# A helical minibinder against a Flavobacterium DUF2262 protein

The starting design is a 65-residue minibinder set against a DUF2262 domain-containing protein from Flavobacterium. All structures here, and every gain, loss or lack of change in binding, are computed estimates rather than measurements.

Target sequence: MQKTAYLNPEEIQLVKLFNSKNKIVSIFYYYWINISNPDEHYSFIDVIEFVFDDNKSLFFKLNEDDSGIGITTEFEFEKYKKSLQTEFLQQIRLQKVEATTLEIWESALITAFQQITFIEEKGNYLNVMFCIEFKNQKIELHFHPVEGLVVSEYDEISE

Starting design: MFRFRYKFNIRQLLRFARRNGLSLDIAEKWLRIFARIVDEVDDPEERDELIEIMEEEFEEVVRRR

Predicted complex (target, then binder):
Amino acid sequence: MQKTAYLNPEEIQLVKLFNSKNKIVSIFYYYWINISNPDEHYSFIDVIEFVFDDNKSLFFKLNEDDSGIGITTEFEFEKYKKSLQTEFLQQIRLQKVEATTLEIWESALITAFQQITFIEEKGNYLNVMFCIEFKNQKIELHFHPVEGLVVSEYDEISE
Amino acid sequence: MFRFRYKFNIRQLLRFARRNGLSLDIAEKWLRIFARIVDEVDDPEERDELIEIMEEEFEEVVRRR
């Protein structure tokens, strides 16, 4: 199976539609939790949900070919949770966690959402990193092959 | 920005382990330790070389089972 490096046109259109909105009011993380060792659990973020002030959600998820991040407005949490439990003999749990009050989001969310931006490469948009821009803060969302979806403050000094 | 490209990512490794009767705990521990070591290497060429070496070692371990 060939892996994709770029967003498809439908994903690009979803971001453009959501970039017209004003405020993100809630954020949810959806973790895979590996509970195969009762003494030590591991987790990574498979999906992040941004809920806007009109109650519409945009989901960023690890894409189906494990090459980057996909974007959608449709996510069937209970169905997906049950399928993972079946596939991994109850050793993997999908858990929804509210992230709205986490330190990295707290100050950003009280300001206006401005846009989600991409990295362009050769006329296409990469599916491995996005910037979530607020009036006074930028937050980076990127794909890591081991840690899943990773959220960090945009670091202008890293250059 | 430096992009990490592993032969296995976390979901693929867990599915590989499930399919082959390997411990999900050990598989994830290995990959997380490996990622931590790789992330401490600053030079992109050395990092890519280390990734290749570590993935080959994992494949040899699996093959011997």

The binder touches the target with its N-terminal loop and first two helices. On helix 1, Ile10 lies against the target's Phe44 and Val146, Leu14 meets its Trp32 and Phe88, and Arg11 forms salt bridges with its Asp46 and Asp66. Helix 2 runs past the target's Asn34 and Tyr42 to Val146. Each round edits the best design so far, called the parent sequence, and is compared with it.

## Round 1: Asp25 to Ser and Ile37 to Glu

With these two edits in helix 2, computed binding goes up. Ser25 keeps the backbone hydrogen bond to the target's Ser36 but no longer rests on its Asn37, and binder Lys29 loses a salt bridge with the target's Glu40. Position 37 of the binder makes no lasting contact before or after. The contacts do not explain the gain, and neither edit can be credited alone. Both enter the parent sequence.

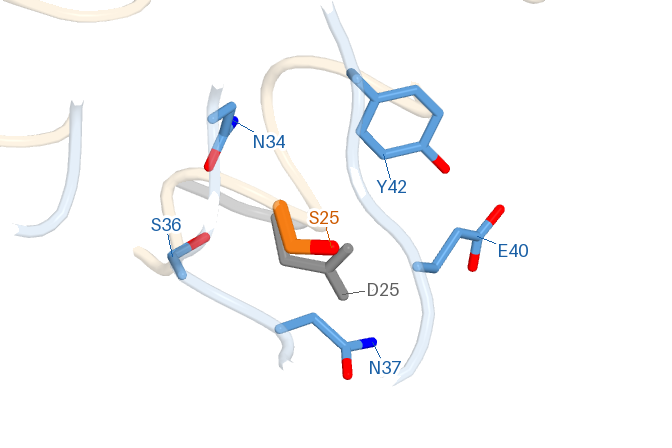
Asp25 to Ser near the target's Ser36 and Asn37, with the old side chain gray, the new one orange and target residues blue. Only one of the repeated predictions is pictured each time, with dashes for its possible hydrogen bonds; some don't hold up in repeat predictions, and the text doesn't count them.

## Round 2: Ile10 to Lys

The lysine variant is predicted to bind far more weakly and is discarded. Like isoleucine, lysine touches the target's Phe44 and Val146 and keeps a backbone hydrogen bond with its Pro145. The likely cost lies in replacing a branched hydrocarbon with a flexible, charged chain in nonpolar surroundings.

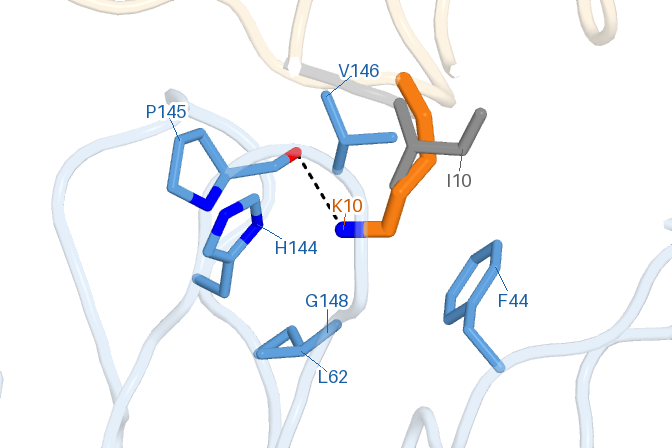
Ile10 to Lys among the target's Phe44, Pro145 and Val146.

## Round 3: Leu31 to Ala

Computed binding stays about level, and the parent sequence is retained. Alanine at this helix 2 position still reaches the target's Val146, although binder Phe4 loses contact with the target's Pro145. Leucine's extra bulk appears to add little.

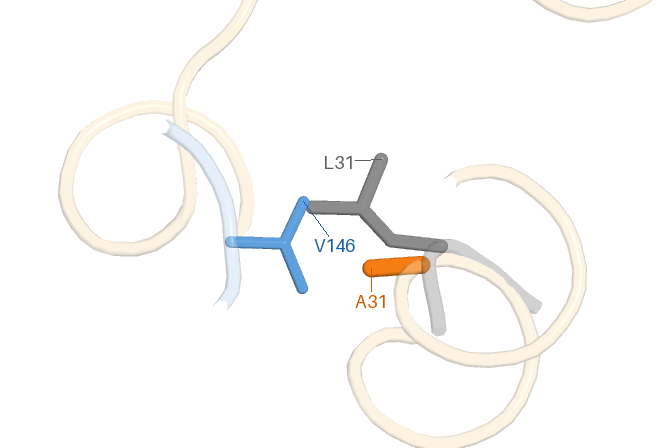
Leu31 to Ala beside the target's Val146.

## Round 4: Arg5 to Pro and Arg18 to Phe

This pair is inferior by the score and is dropped. On helix 1, Phe18 keeps arginine's packing against the target's Phe88 and Leu89 but cannot donate its hydrogen bond to the backbone of Glu87. In the loop, Pro5 only grazes the target's Lys3, where arginine had no steady partner. Binder Arg11 also loses its salt bridge with the target's Asp66. This round cannot separate the effects of the two edits.

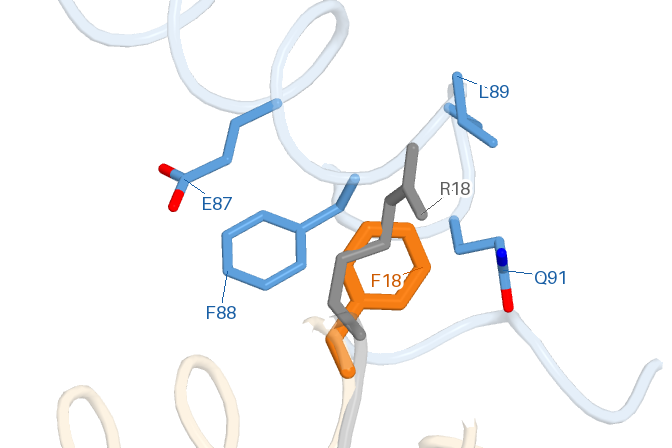
Arg18 to Phe beside the target's Glu87, Phe88 and Leu89.

## Round 5: Leu24 to Glu

Computed binding goes down sharply, so leucine stays. In helix 2, Leu24 lies against the target's Gln91 and Ile92 and makes a backbone hydrogen bond to its Asn34. The glutamate variant cannot be placed reliably on the target, so its contacts are unknown. A carboxylate plausibly suits the nonpolar surface of Ile92 poorly.

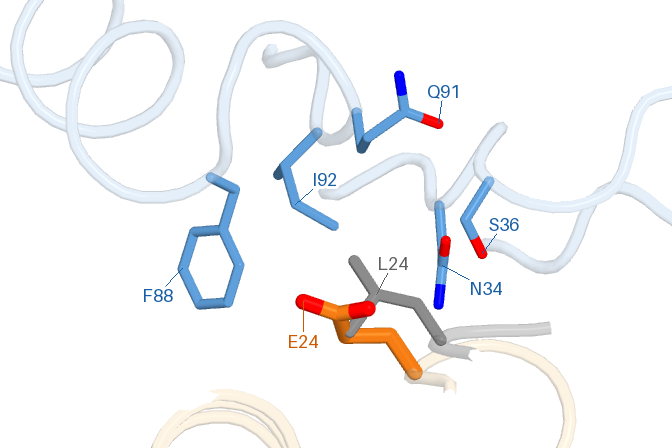
Leu24 to Glu near the target's Asn34, Gln91 and Ile92.

## Round 6: Glu28 to Gln

The design is predicted to bind more weakly, and the edit is not kept. Both side chains hydrogen bond from helix 2 to the target's Asn34 and lie against its Tyr42, so the contacts show no cause. One possibility is that a charged carboxylate accepts a stronger hydrogen bond than a neutral amide.

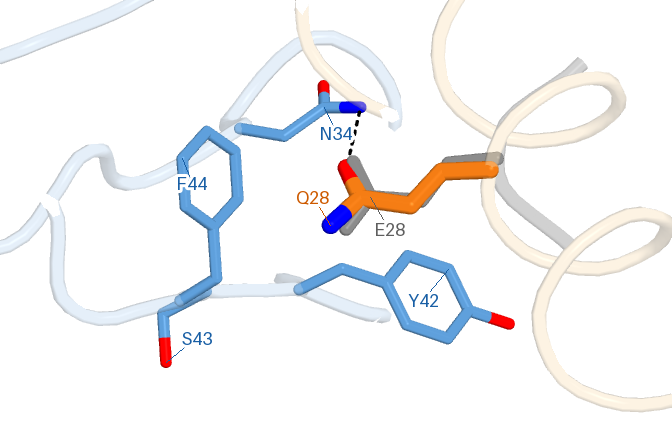
Glu28 to Gln beside the target's Asn34 and Tyr42.

## Round 7: Phe2 to Tyr and Arg11 to Tyr

Computed binding goes down, leaving the parent sequence in place. Tyr11 still meets the target's Trp32, Phe44 and Leu62 and hydrogen bonds to its Asp46. It loses both of arginine's salt bridges and its hydrogen bonds to the backbone of Leu62 and Asn63. In the loop, Phe2 lay against the target's Ile119 and Leu126, whereas Tyr2 merely brushes its Glu159. The lost charge pairing is a plausible cause, but either edit may contribute.

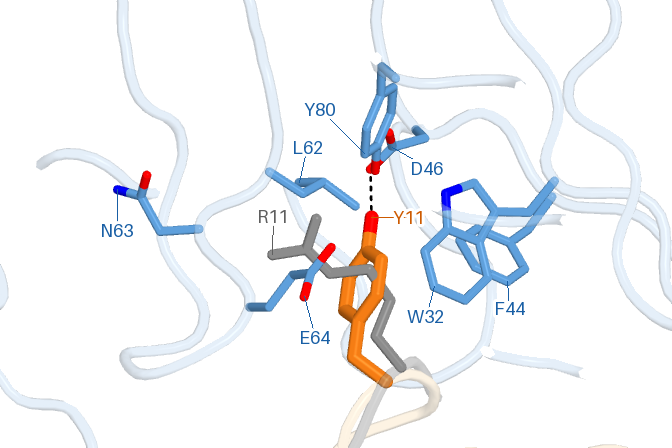
Arg11 to Tyr among the target's Trp32, Phe44, Asp46 and Leu62.

## Round 8: Asp39 to Asn

The score is essentially unchanged, and aspartate remains. Asp39, on helix 2, hydrogen bonds to the target's His144, while asparagine makes only glancing contact. Elsewhere, binder Leu24 gains contact with the target's Phe88. The hydrogen bond seems dispensable.

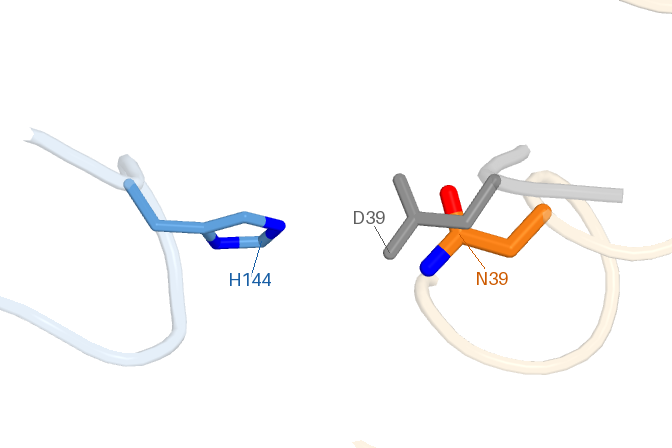
Asp39 to Asn beside the target's His144.

## Round 9: Asn9 to Pro

The proline variant is far superior by the score and becomes the parent sequence. Position 9 is the last loop residue before helix 1. Proline gives up asparagine's hydrogen bond to the backbone of the target's Asp66 but still sits against Asp66 and Pro145. No new contact explains the gain. Proline restricts the backbone and often suits the start of a helix, so it may hold Ile10 and Arg11 ready for binding.

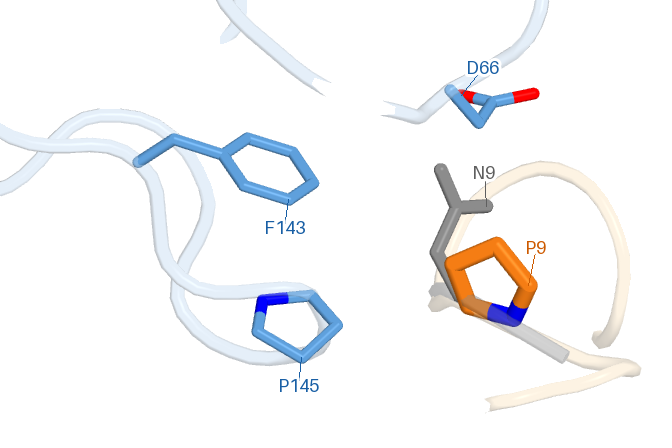
Asn9 to Pro near the target's Asp66 and Pro145.

## Round 10: Ile10 to Lys and Glu28 to Gln

Together these edits are predicted to bind much more weakly, and neither is adopted. Lys10 now forms a salt bridge with the target's Asp66, and Gln28 keeps its hydrogen bond to the target's Asn34. Binder Arg11, however, loses its packing on the target's Leu62 and lies near the like charge of its Lys61. Each edit was unfavorable alone, and the new salt bridge does not rescue the pair.

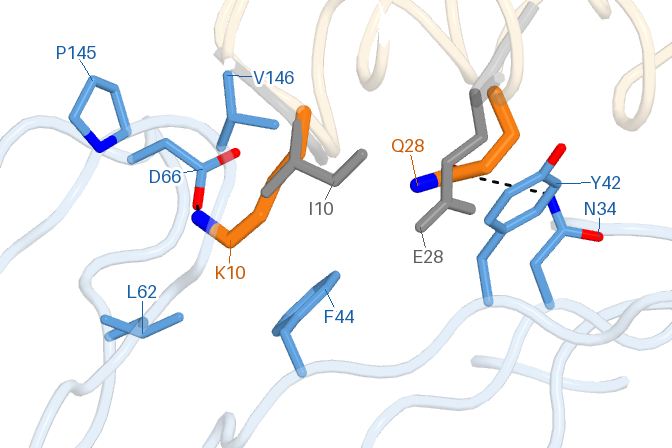
Ile10 to Lys and Glu28 to Gln, with the target's Asn34, Tyr42, Phe44, Asp66 and Val146.

## Round 11: Ile10 to Lys

Made alone beside Pro9, this edit again sends computed binding down steeply, and isoleucine is kept. Lysine adds a hydrogen bond to the backbone of the target's Val146, while neighboring Arg11 loses its hold on the target's Leu62. An extra polar contact apparently cannot replace isoleucine's nonpolar fit.

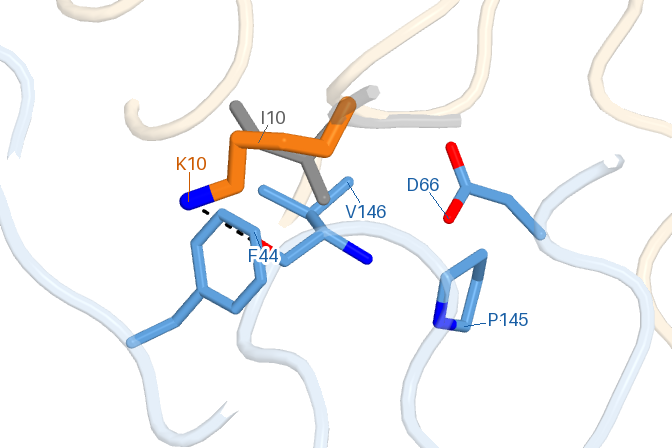
Ile10 to Lys near the target's Phe44, Asp66, Pro145 and Val146.

## Round 12: Arg5 to Pro

The variant is far inferior by the score and is set aside. Neither side chain touches the target steadily, but binder Arg3 loses its packing and backbone hydrogen bond with the target's Ala5. Proline here may force the loop into a less suitable shape. This edit could also account for the loss in round 4, although the parent sequence differed.

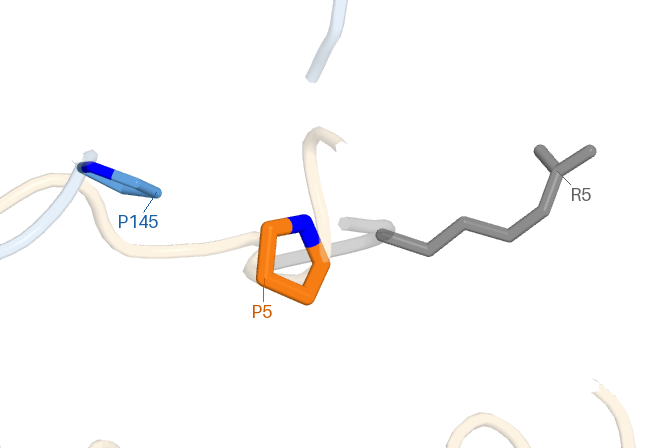
Arg5 to Pro near the target's Pro145, with the old binder overlaid on the new pose.

## Round 13: Arg18 to Val

Computed binding holds roughly steady, and the parent sequence stands. Valine loses the hydrogen bond to the backbone of the target's Glu87 yet still contacts its Phe88 and Leu89. That bond therefore seems to matter little, which makes its loss an unlikely explanation for round 4.

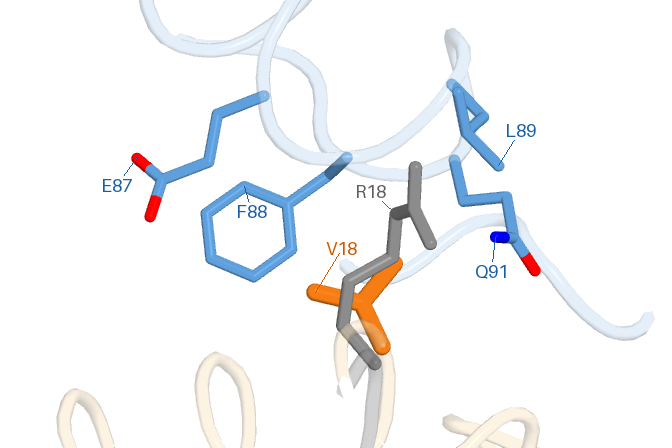
Arg18 to Val beside the target's Glu87, Phe88 and Leu89.

## Round 14: Lys7 to Gln and Glu28 to Gln

The double variant is predicted to bind far more weakly and is not carried forward. Loop position 7 has no stable target contact with either residue, and Gln28 keeps glutamate's partners. In the binder's loop, however, Arg3 lets go of the target's Ala5, and Tyr6 leaves its Pro145. Gln28 was already unfavorable alone, while the share due to Gln7 is unknown.

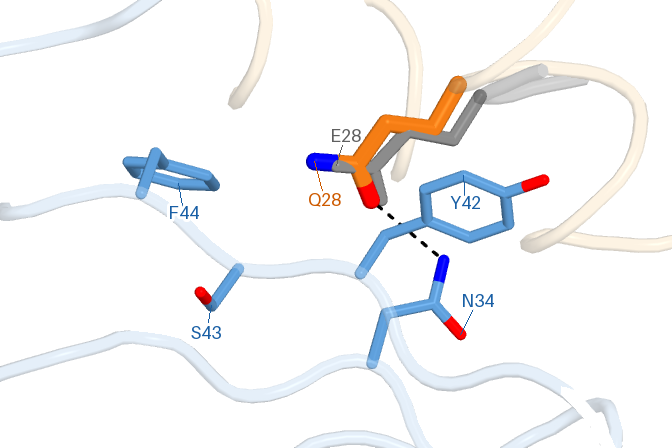
Glu28 to Gln near the target's Asn34, Tyr42 and Phe44.

## Round 15: Leu31 to Val

By the score, valine is about equal to leucine, and the edit is not taken up. It maintains the contact with the target's Val146, as alanine did. This position seems to accept nonpolar side chains of several sizes.

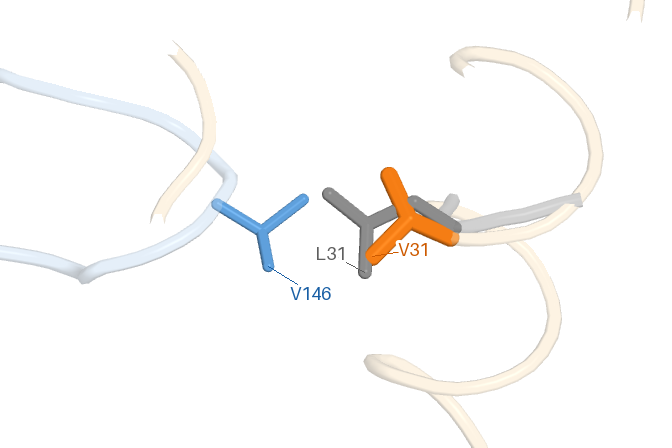
Leu31 to Val beside the target's Val146.

## Round 16: Phe2 to Leu

Computed binding scarcely moves, so phenylalanine stays. In this parent sequence Phe2 has no consistent partner, and leucine only skims the target's Val128. This side chain appears to contribute little to the interface.

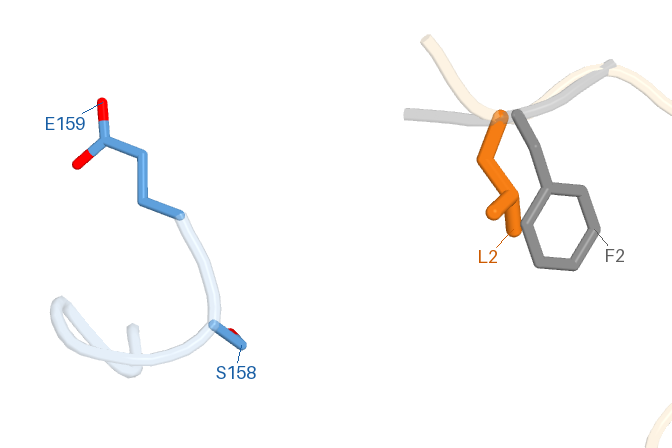
Phe2 to Leu, shown with the target's Ser158 and Glu159.

## What this target wants from a binder

The best design carries Asn9 to Pro, Asp25 to Ser and Ile37 to Glu. It is predicted to bind far more tightly than the starting design, with a confidently modelled interface.

Final design: MFRFRYKFPIRQLLRFARRNGLSLSIAEKWLRIFAREVDEVDDPEERDELIEIMEEEFEEVVRRR

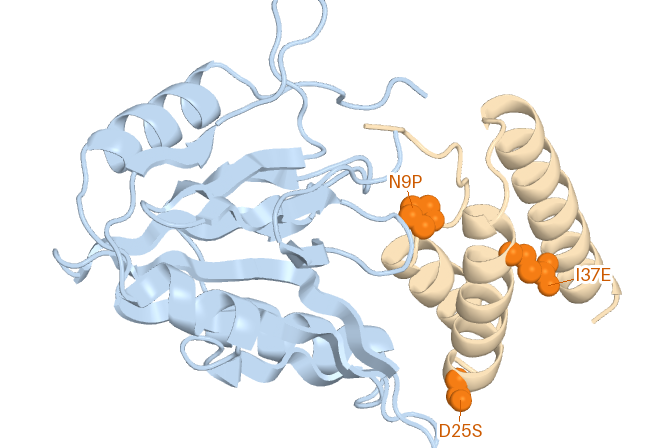
The final complex, with the target pale blue, the binder pale orange and the side chains that differ from the start as orange spheres.

The predictions favor proline at binder position 9, followed by nonpolar Ile10 against the target's Phe44 and Val146. They also favor keeping Arg11 paired with the target's Asp46 and Asp66, although it was replaced only alongside another edit. Leu14 and Arg15 complete this face in the model but were never varied.

On helix 2, the predictions favor nonpolar Leu24 against the target's Ile92 and acidic Glu28 beside its Asn34. Ser25 and Glu37 are supported only as a pair. Binder positions 2, 18, 31 and 39 tolerate the single edits tried. The edits to avoid are lysine at 10, glutamate at 24, glutamine at 28 and proline at 5, where even a residue with no steady target contact matters to computed binding.